A nanobody against a DUF3846 domain from Dietzia

An acidic protein surface is a demanding thing to recognize. Its carboxylates are well solvated, and a binder that covers them must replace their water with charges or hydrogen bonds while also fitting the nonpolar groups between them. The site considered here, on a DUF3846 domain-containing protein from Dietzia, poses this problem with acidic loops and strands that lie beside a patch of leucine, valine and tryptophan.

The target sequence is: MGTTGLLVGADGTLAAVTVAQANGSHLASMYSHIGCRTVDVISVSTNAGTLDVWVDDEGAFTAAQNVIMSAVLTALTGHSALTFGNALILTSNDEGETLSLTAEQRHLITEVHKVAQAIPGVQDEIEAATLDAILAGRY

The starting nanobody is: EVQLVESGGGVVQPGGSLRLSCVASRITSRLLVMAWYRQTPGNQRDWLATIHRQGITKYADSVKGRFTVSRDNAKNTVYLQMNSLRPEDTALYYCRDVLGDYWGQGTLVTVSS

This is the structural model for those sequences.
């Protein structure tokens, strides 16, 4: 039985995913979905509760900017935000334990994702962020 | 693996204050979510407070306004400032790395005249 979340790909995709627990921790499954060896989290309060955005801790050096996730975070927080690589969205309880997104949270994320995709020039920004990562020697 | 060591417990009079520390070593994760719990004999551990690496905090109703959780990321240390202590706060206090599910050995707080 797994914890359900949403994966926002650096290519702009949105997909439902299941995050497994092993030995009381979701970390191994998070690494697999994100494609990393170390994670960081950006926590955001919304009217639908807390959203936890999990990313590659080293993504600024190893991955392309996630233009869509960055736009979604900026919309949700009102502040400029940069994310890199695939982003995994889950929620948590007050103790900090990772939980499945609620239907309300999935709806909120899906709607904000649609709005972010509609921003003029976002596909060009995705391509530019990928090129910048290559030129910076990240590959 | 993470090793957690709590300190700062002791004996204090009702109305007094204590500051607990939790120092992490042997770090294999970034300590993104840390929490404090307490336990009395024969009972489950009670959640008290959680702090995220970004500084976001959550508190159990029973300690809200009296306890403050904080962290110093450069020192890999989490603190619990306990004010207005009551006899019912007497317990063994634990810190936890929530994501890795690692616990310390605990530090004893006794609130007594």
């Amino acid at each position: 039985m797994g914890t359900t979340g949403l994966l926002v790909g650096a290519d702009g995709t949105l997909a439902a995913v299941t995050v497994a627990q092993a030995n009381g921790s979701h970390l191994a499954s998070m690494y697999s979905h994100i494609g990393c060896r170390t994670v960081d989290v950006i926590s955001v309060s919304t009217n639908a509760g807390t959203l936890d955005v999990w990313v590659d801790d080293e993504g600024a050096f190893t991955a392309a900017q996630n233009v869509i996730m960055s736009a979604v975070l900026t919309a949700l927080t009102g502040h400029s935000a940069l994310t890199f690589g695939n982003a995994l969205i889950l929620t948590s309880n007050d103790e900090g334990e990772t939980l499945s997104l609620t239907a309300e949270q999935r709806h909120l994320i899906t709607e904000v994702h649609k709005v972010a995709q509609a921003i003029p020039g976002v596909q060009d920004e995705i391509e530019a962020a990928t090129l910048d990562a290559i030129l910076a020697g990240r590959y | 693996e993470v090793q957690l060591v709590e300190s700062g417990g002791g004996v204090v009079q009702p109305g007094g204050s204590l500051r607990l520390s939790c120092v992490a070593s042997r770090i294999t994760s970034r300590l993104l979510v840390m929490a404090w719990y307490r336990q009395t004999p024969g009972n489950q551990r009670d959640w008290l407070a959680t702090i995220h690496r970004q500084g976001i905090t959550k508190y159990a109703d029973s300690v809200k306004g009296r306890f403050t959780v904080s962290r110093d990321n450069a020192k890999n240390t989490v603190y619990l400032q306990m004010n207005s202590l009551r006899p019912e706060d007497t317990a063994l206090y634990y810190c936890r790395d929530v994501l890795g599910d690692y616990w310390g050995q605990g530090t004893l707080v006794t609130v007594s005249s």

Residues are numbered sequentially along each chain, without an antibody numbering scheme. All structures and outcomes are computed, with effects on binding inferred from models of the complex and not from measurement.

At the outset, the binder's CDR1 meets the target strand around Asp40, and CDR2 follows that strand toward Ser43. CDR3 reaches the target's Leu27 and Trp54, while framework residues Tyr37 and Trp47 lie against the target loop bearing Asp94 and Glu95. Each round mutates the best design so far and is compared with it.

The first round makes Arg30Gly/Leu32Phe in CDR1. Arg30 forms a salt bridge with the target's Asp57, and Leu32 rests against its Val39, Asp40 and Trp54. Predicted binding is reduced. Gly30 has no steady contact, and Phe32 touches the target's Leu27 and Val39 but leaves Asp40 and Trp54. Although the binder's Arg53 takes over the bridge to Asp57, either the missing side chain or the altered packing could account for the loss.

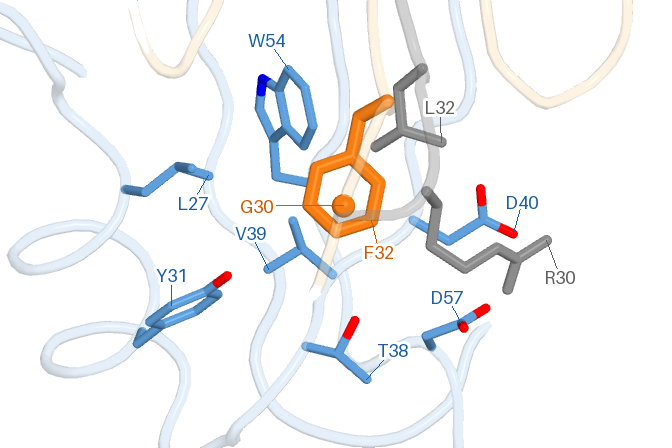
Arg30Gly/Leu32Phe near target Leu27, Val39, Asp40, Trp54 and Asp57, with old side chains gray, new ones orange and target residues blue. These views use one predicted model apiece and draw its polar contacts as dashes; a bond that most other predictions lack is treated as absent in the text.

Arg30Lys changes only the cation paired with the target's Asp57. The calculation favors it, and it is carried forward. Lys30 bridges both Asp40 and Asp57 of the target, and the binder's Asp101 gains a contact with target Gly24. The compact ammonium group may sit more comfortably between the two carboxylates than a broad guanidinium does.

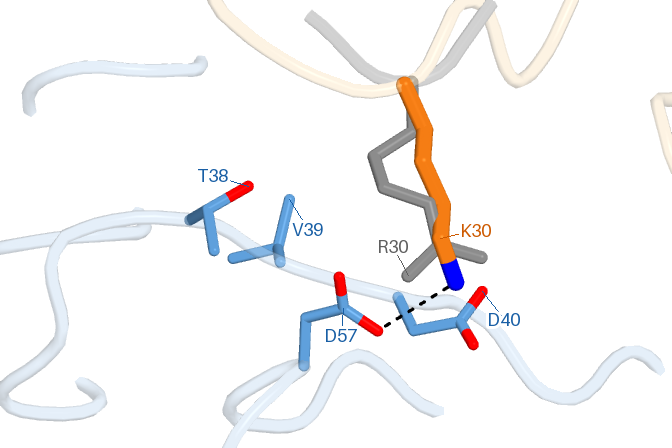
Arg30Lys with target Thr38, Val39, Asp40 and Asp57.

Lys30Asp/Thr57Ser reverses that charge and trims a CDR2 residue with no steady target contact. The predicted effect is strongly negative. Asp30 only grazes the target's Tyr31, Thr38 and Val39, and Ser57 stays out of contact. Repulsion from target Asp40 and Asp57 is the likeliest cause, even though the binder's Arg53 now pairs with both, but the serine is not tested separately.

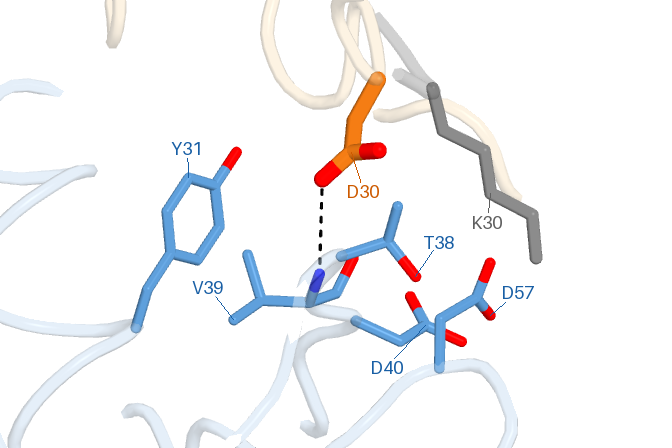
Lys30Asp with target Tyr31, Thr38, Val39, Asp40 and Asp57.

Next comes Lys58His/Asp101Arg. Framework-adjacent Lys58 of CDR2 forms a salt bridge with the target's Asp94, and Asp101 of CDR3 lies against its Gly24. This variant is expected to be a much weaker binder, and it cannot be placed reliably on the target. A shorter, mostly neutral histidine would probably give up the bridge, but without a dependable structure the two mutations cannot be told apart.

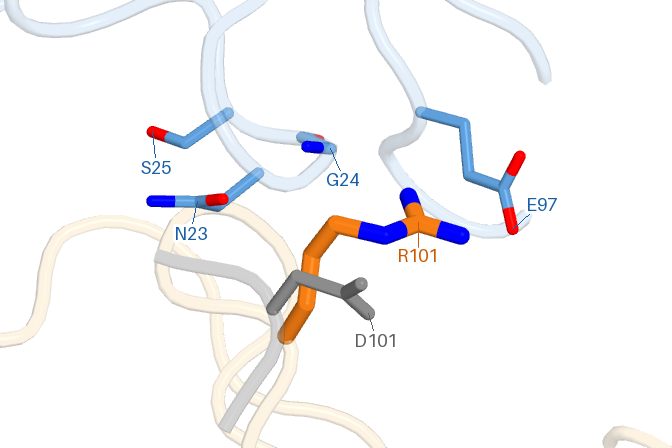
Asp101Arg with target Asn23, Gly24, Ser25 and Glu97.

Ser29Ala/Gly100Ala alters two peripheral residues. Ser29 in CDR1 brushes the target's Tyr31 and Thr38, and Gly100 in CDR3 its Asn23, Ser25 and Leu27. The pair is predicted to diminish binding. Neither alanine makes a steady contact, and the binder's Leu32 and Asp101 lose touch with target Trp54 and Gly24, respectively. The loops may have shifted, though new contacts in CDR2 leave the explanation uncertain.

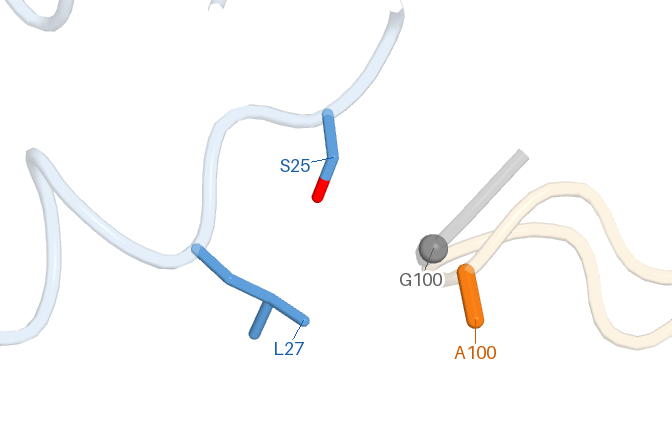
Gly100Ala with target Ser25 and Leu27.

Lys30Arg/Leu99Tyr restores the original arginine in place of the doubly bridging lysine and enlarges a CDR3 residue. Leu99 nestles against the target's Leu27 and Trp54, and its backbone hydrogen-bonds to target Ser25. Predicted binding falls sharply. Arg30 holds both salt bridges here, so their number alone does not explain the earlier preference for lysine. Tyr99 keeps Trp54 but loses Leu27 and the hydrogen bond, which suggests that the ring is too large for this spot and adds to any cost of the reversion.

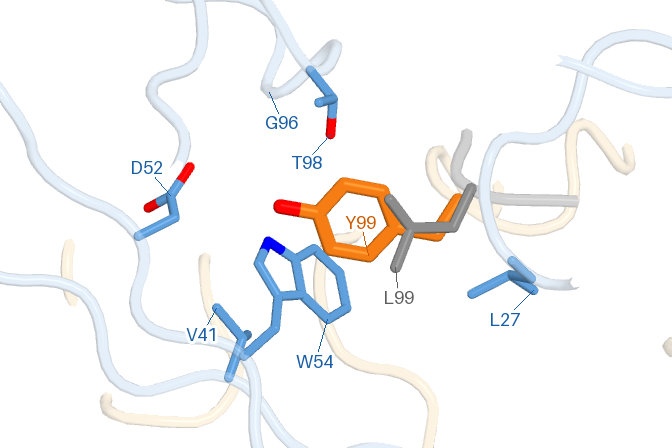
Leu99Tyr with target Leu27, Val41, Asp52, Trp54, Gly96 and Thr98.

Lys30Ser/Thr50Gln removes the cation beside target Asp40 and Asp57 and lengthens a CDR2 residue. The binder's Thr50 hydrogen-bonds to the backbone of target Asp94 and Glu95 and lies against the latter. The calculation strongly disfavors the variant and finds no trustworthy arrangement for the complex. Glutamine may be too long to reproduce the threonine's close hydrogen bonds, although the lysine is lost at the same time.

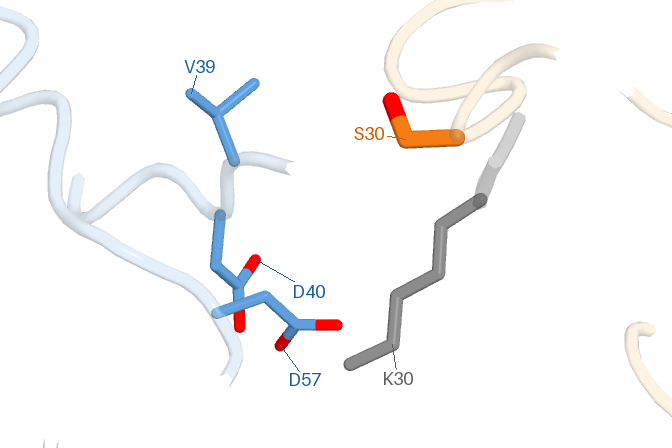
Lys30Ser, with the variant laid onto the earlier design's pose, beside target Val39, Asp40 and Asp57.

Leu32Val/Leu99Tyr changes both binder leucines that meet the target's Trp54, the first also touching its Val39 and Asp40 and the second its Leu27 and Ser25. The predicted effect is again strongly negative, and the binding orientation is uncertain. Tyr99 is common to two large losses, which casts suspicion on it, although it never appears alone.

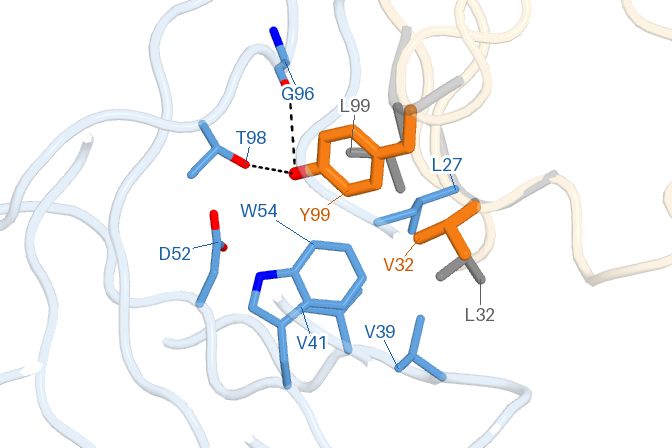
Leu32Val/Leu99Tyr with target Leu27, Val39, Val41, Asp52, Trp54, Gly96 and Thr98.

Val33Pro replaces a CDR1 residue that lightly touches the target's Glu95 and Gly96. A weaker binder is expected. Pro33 barely reaches Gly96, and the neighboring Leu32 loses target Asp40, although the binder's Leu99 gains target Met30. Proline lacks an amide hydrogen and restricts the backbone, so it may disturb the way this segment is presented.

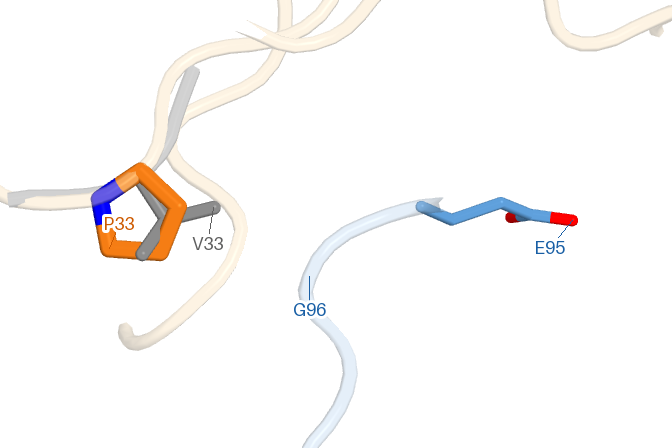
Val33Pro with target Glu95 and Gly96.

Leu99Pro/Gly100Tyr changes adjacent CDR3 residues, the leucine that meets target Ser25, Leu27 and Trp54 and the glycine that skims Asn23, Ser25 and Leu27. It is predicted to boost binding and becomes the best design so far. Pro99 preserves the leucine's nonpolar contacts and backbone hydrogen bond, while Tyr100 settles against target Leu27. In CDR2, His52 gains a hydrogen bond to target Ser43 and Arg53 a bridge to target Asp40, though the binder's Leu32 leaves Trp54. A stiffer loop and fuller cover of Leu27 are plausible reasons, with neither mutation isolated.

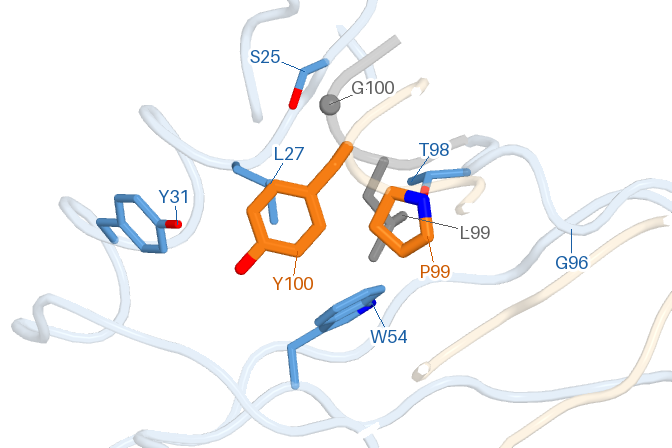
Leu99Pro/Gly100Tyr with target Ser25, Leu27, Tyr31, Trp54, Gly96 and Thr98.

Val98Tyr enlarges the preceding CDR3 residue, which lies over the target's Gly96 and Glu97. Predicted binding is reduced. Tyr98 retains both contacts and adds hydrogen bonds to target His26 and Thr98, so the contacts do not explain the result. A residue can touch more of the target without improving the prediction.

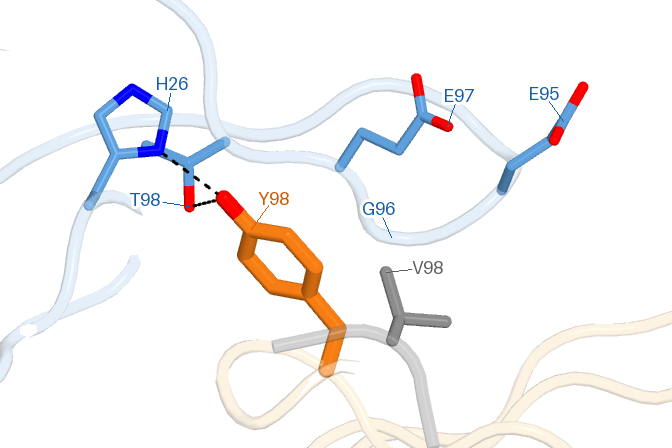
Val98Tyr with target His26, Glu95, Gly96, Glu97 and Thr98.

Ile56Val removes one carbon from a CDR2 side chain that rests on the target's Ser43 and Val44. Predicted binding is essentially unchanged, and isoleucine stays. Val56 has no steady contact, and the binder's His52 and Gln54 each lose an interaction with Ser43. Packing at this edge appears to contribute little.

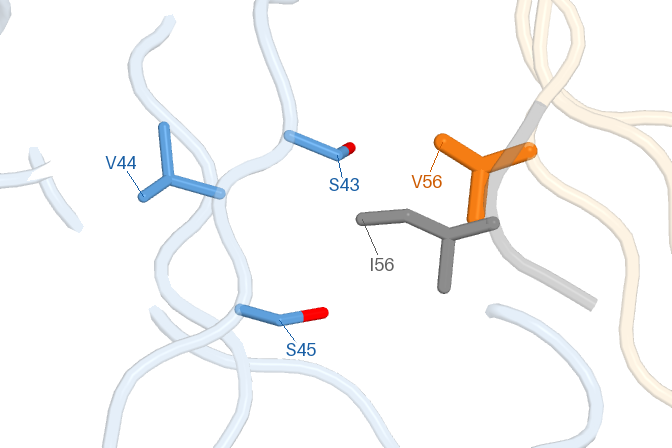
Ile56Val with target Ser43, Val44 and Ser45.

His52Lys/Arg53His moves a positive charge one place along CDR2. His52 hydrogen-bonds to the target's Ser43, and Arg53 forms a salt bridge with its Asp40. The predicted effect is positive, and both mutations are kept. Lys52 retains the bond to Ser43 and adds a salt bridge with the target's Asp52, while His53 hydrogen-bonds to Asp40 and lies against target Val41. Some contacts of the binder's Ile56 and Lys58 disappear. The pair probably distributes charge better, engaging another carboxylate while Asp40 still has Lys30 as a partner.

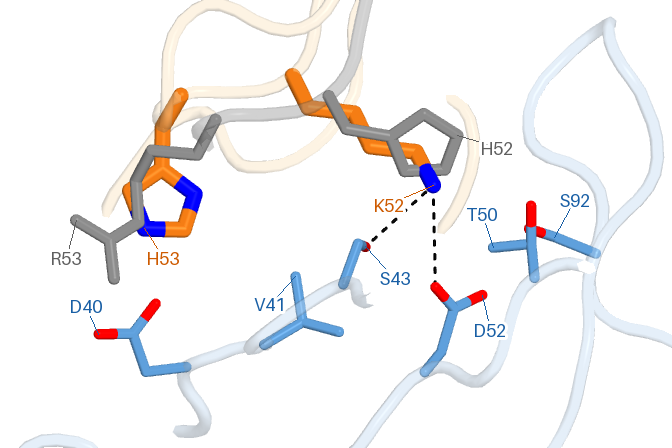
His52Lys/Arg53His with target Asp40, Val41, Ser43, Thr50, Asp52 and Ser92.

Leu32Pro alters the CDR1 residue that now touches target Val39 and Asp40. The calculation shows no clear preference, so leucine remains. Pro32 contacts the target's Asp40, Val41 and Trp54, while the binder's Lys30 loses both salt bridges. New packing may offset that loss, or the bridges may matter less in this design.

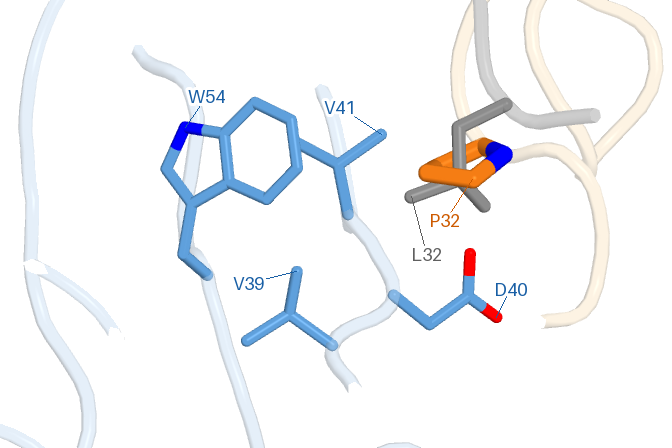
Leu32Pro with target Val39, Asp40, Val41 and Trp54.

Tyr100Met/Asp101Ser replaces the CDR3 residues lying against target Leu27 and Gly24. Predicted binding stays about the same, and the pair is not adopted. Met100 and Ser101 keep those respective contacts. Covering Leu27 apparently does not require an aromatic ring, nor does the contact with Gly24 seem to need a charge.

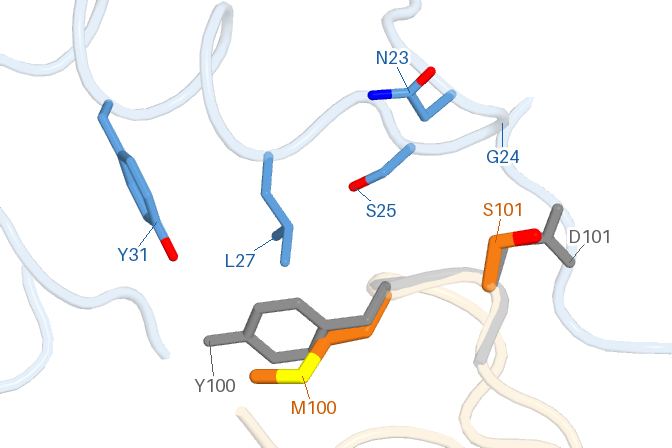
Tyr100Met/Asp101Ser with target Asn23, Gly24, Ser25, Leu27 and Tyr31.

Lys30Asn puts a neutral amide in place of the cation bridging target Asp40 and Asp57. The predicted effect is negligible, and lysine is retained. Asn30 hydrogen-bonds to Asp57. With the binder's His53 available to Asp40, a neutral donor seems sufficient here, which suggests that the earlier losses involving position 30 reflect more than missing salt bridges.

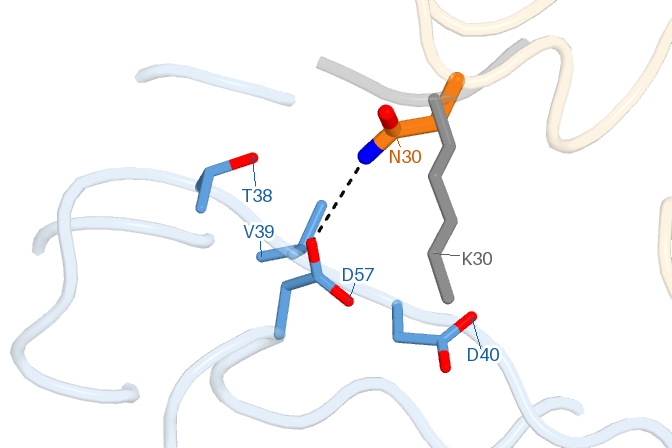
Lys30Asn with target Thr38, Val39, Asp40 and Asp57.

Thr50Ala/Lys52Arg removes the binder hydroxyl that bonds to the backbone of target Asp94 and Glu95, and changes the cation paired with target Ser43 and Asp52. The variant is predicted to diminish binding greatly. Ala50 still touches Glu95 but makes neither hydrogen bond. Arg52 keeps the lysine's partners and adds target Ser92, while the binder's His53 loses Asp40 and Val41, and its Val33 loses Gly96. The missing hydroxyl is a likely cause, though the bulkier arginine may also displace its neighbor.

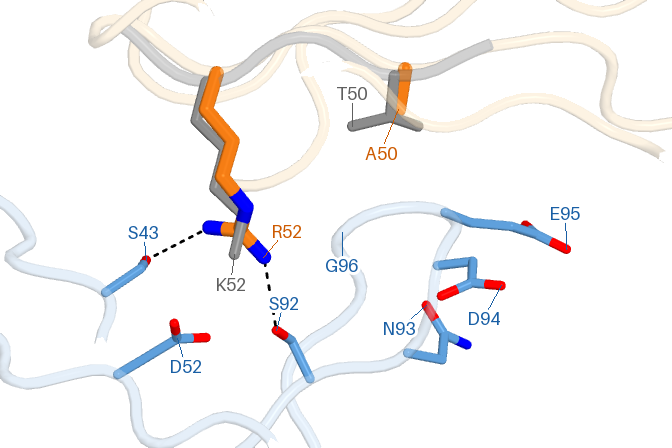
Thr50Ala/Lys52Arg with target Ser43, Asp52, Ser92, Asn93, Asp94, Glu95 and Gly96.

Thr50Tyr/Arg96Asn replaces the same threonine at the target's Asp94 and Glu95, together with the CDR3 arginine that forms a salt bridge with its Glu97. A far weaker binder is expected, and no reliable complex emerges. Tyrosine probably cannot fit where threonine does, and asparagine cannot supply the arginine's charge. All three replacements of Thr50 accompany large losses, although each comes with a second mutation.

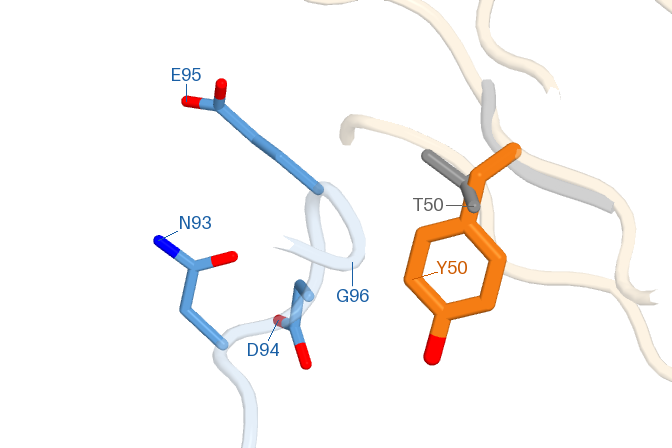
Thr50Tyr, with the variant laid onto the earlier design's pose, beside target Asn93, Asp94, Glu95 and Gly96.

The best design overall carries Arg30Lys/His52Lys/Arg53His/Leu99Pro/Gly100Tyr. It is predicted to bind much better than the starting nanobody, and its interface is modelled with confidence.

Its sequence is: EVQLVESGGGVVQPGGSLRLSCVASRITSKLLVMAWYRQTPGNQRDWLATIKHQGITKYADSVKGRFTVSRDNAKNTVYLQMNSLRPEDTALYYCRDVPYDYWGQGTLVTVSS

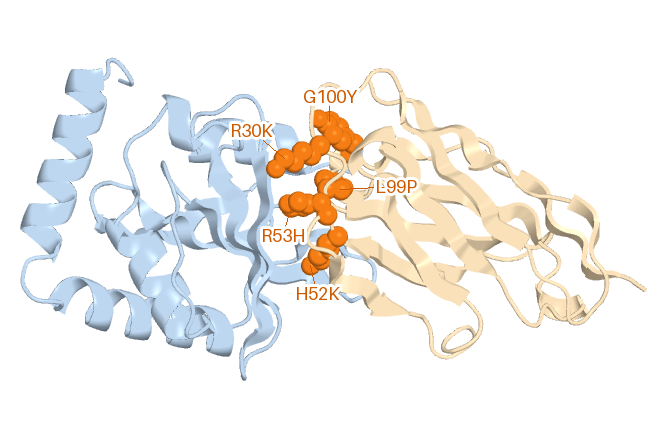
The final complex, with the target pale blue, the binder pale orange and side chains that differ from the start as orange spheres.

The predictions favor a binder that meets this target's carboxylates with well-placed partners. Lys52 pairs with target Asp52, Lys58 with Asp94 and Arg96 with Glu97, while His53 donates a hydrogen bond to Asp40. Binder position 30, facing Asp40 and Asp57, suits lysine or, in the final design, the neutral donor asparagine. The target loop at Asp94 and Glu95 appears to want a small hydroxyl at binder position 50, flanked by the framework's Tyr37 and Trp47.

At the target's Leu27 and Trp54, the predictions favor a compact nonpolar residue at binder position 99 that keeps its backbone bond to Ser25, with proline followed by tyrosine or methionine doing best. Leucine or proline serves at position 32, and valine at 33 and 98, while 56 tolerates some trimming. The changes to avoid are proline at 33 and tyrosine at 98 and, on the less direct evidence of paired mutations, an acid at 30, tyrosine at 99, replacement of Thr50 and loss of the cations at 58 and 96.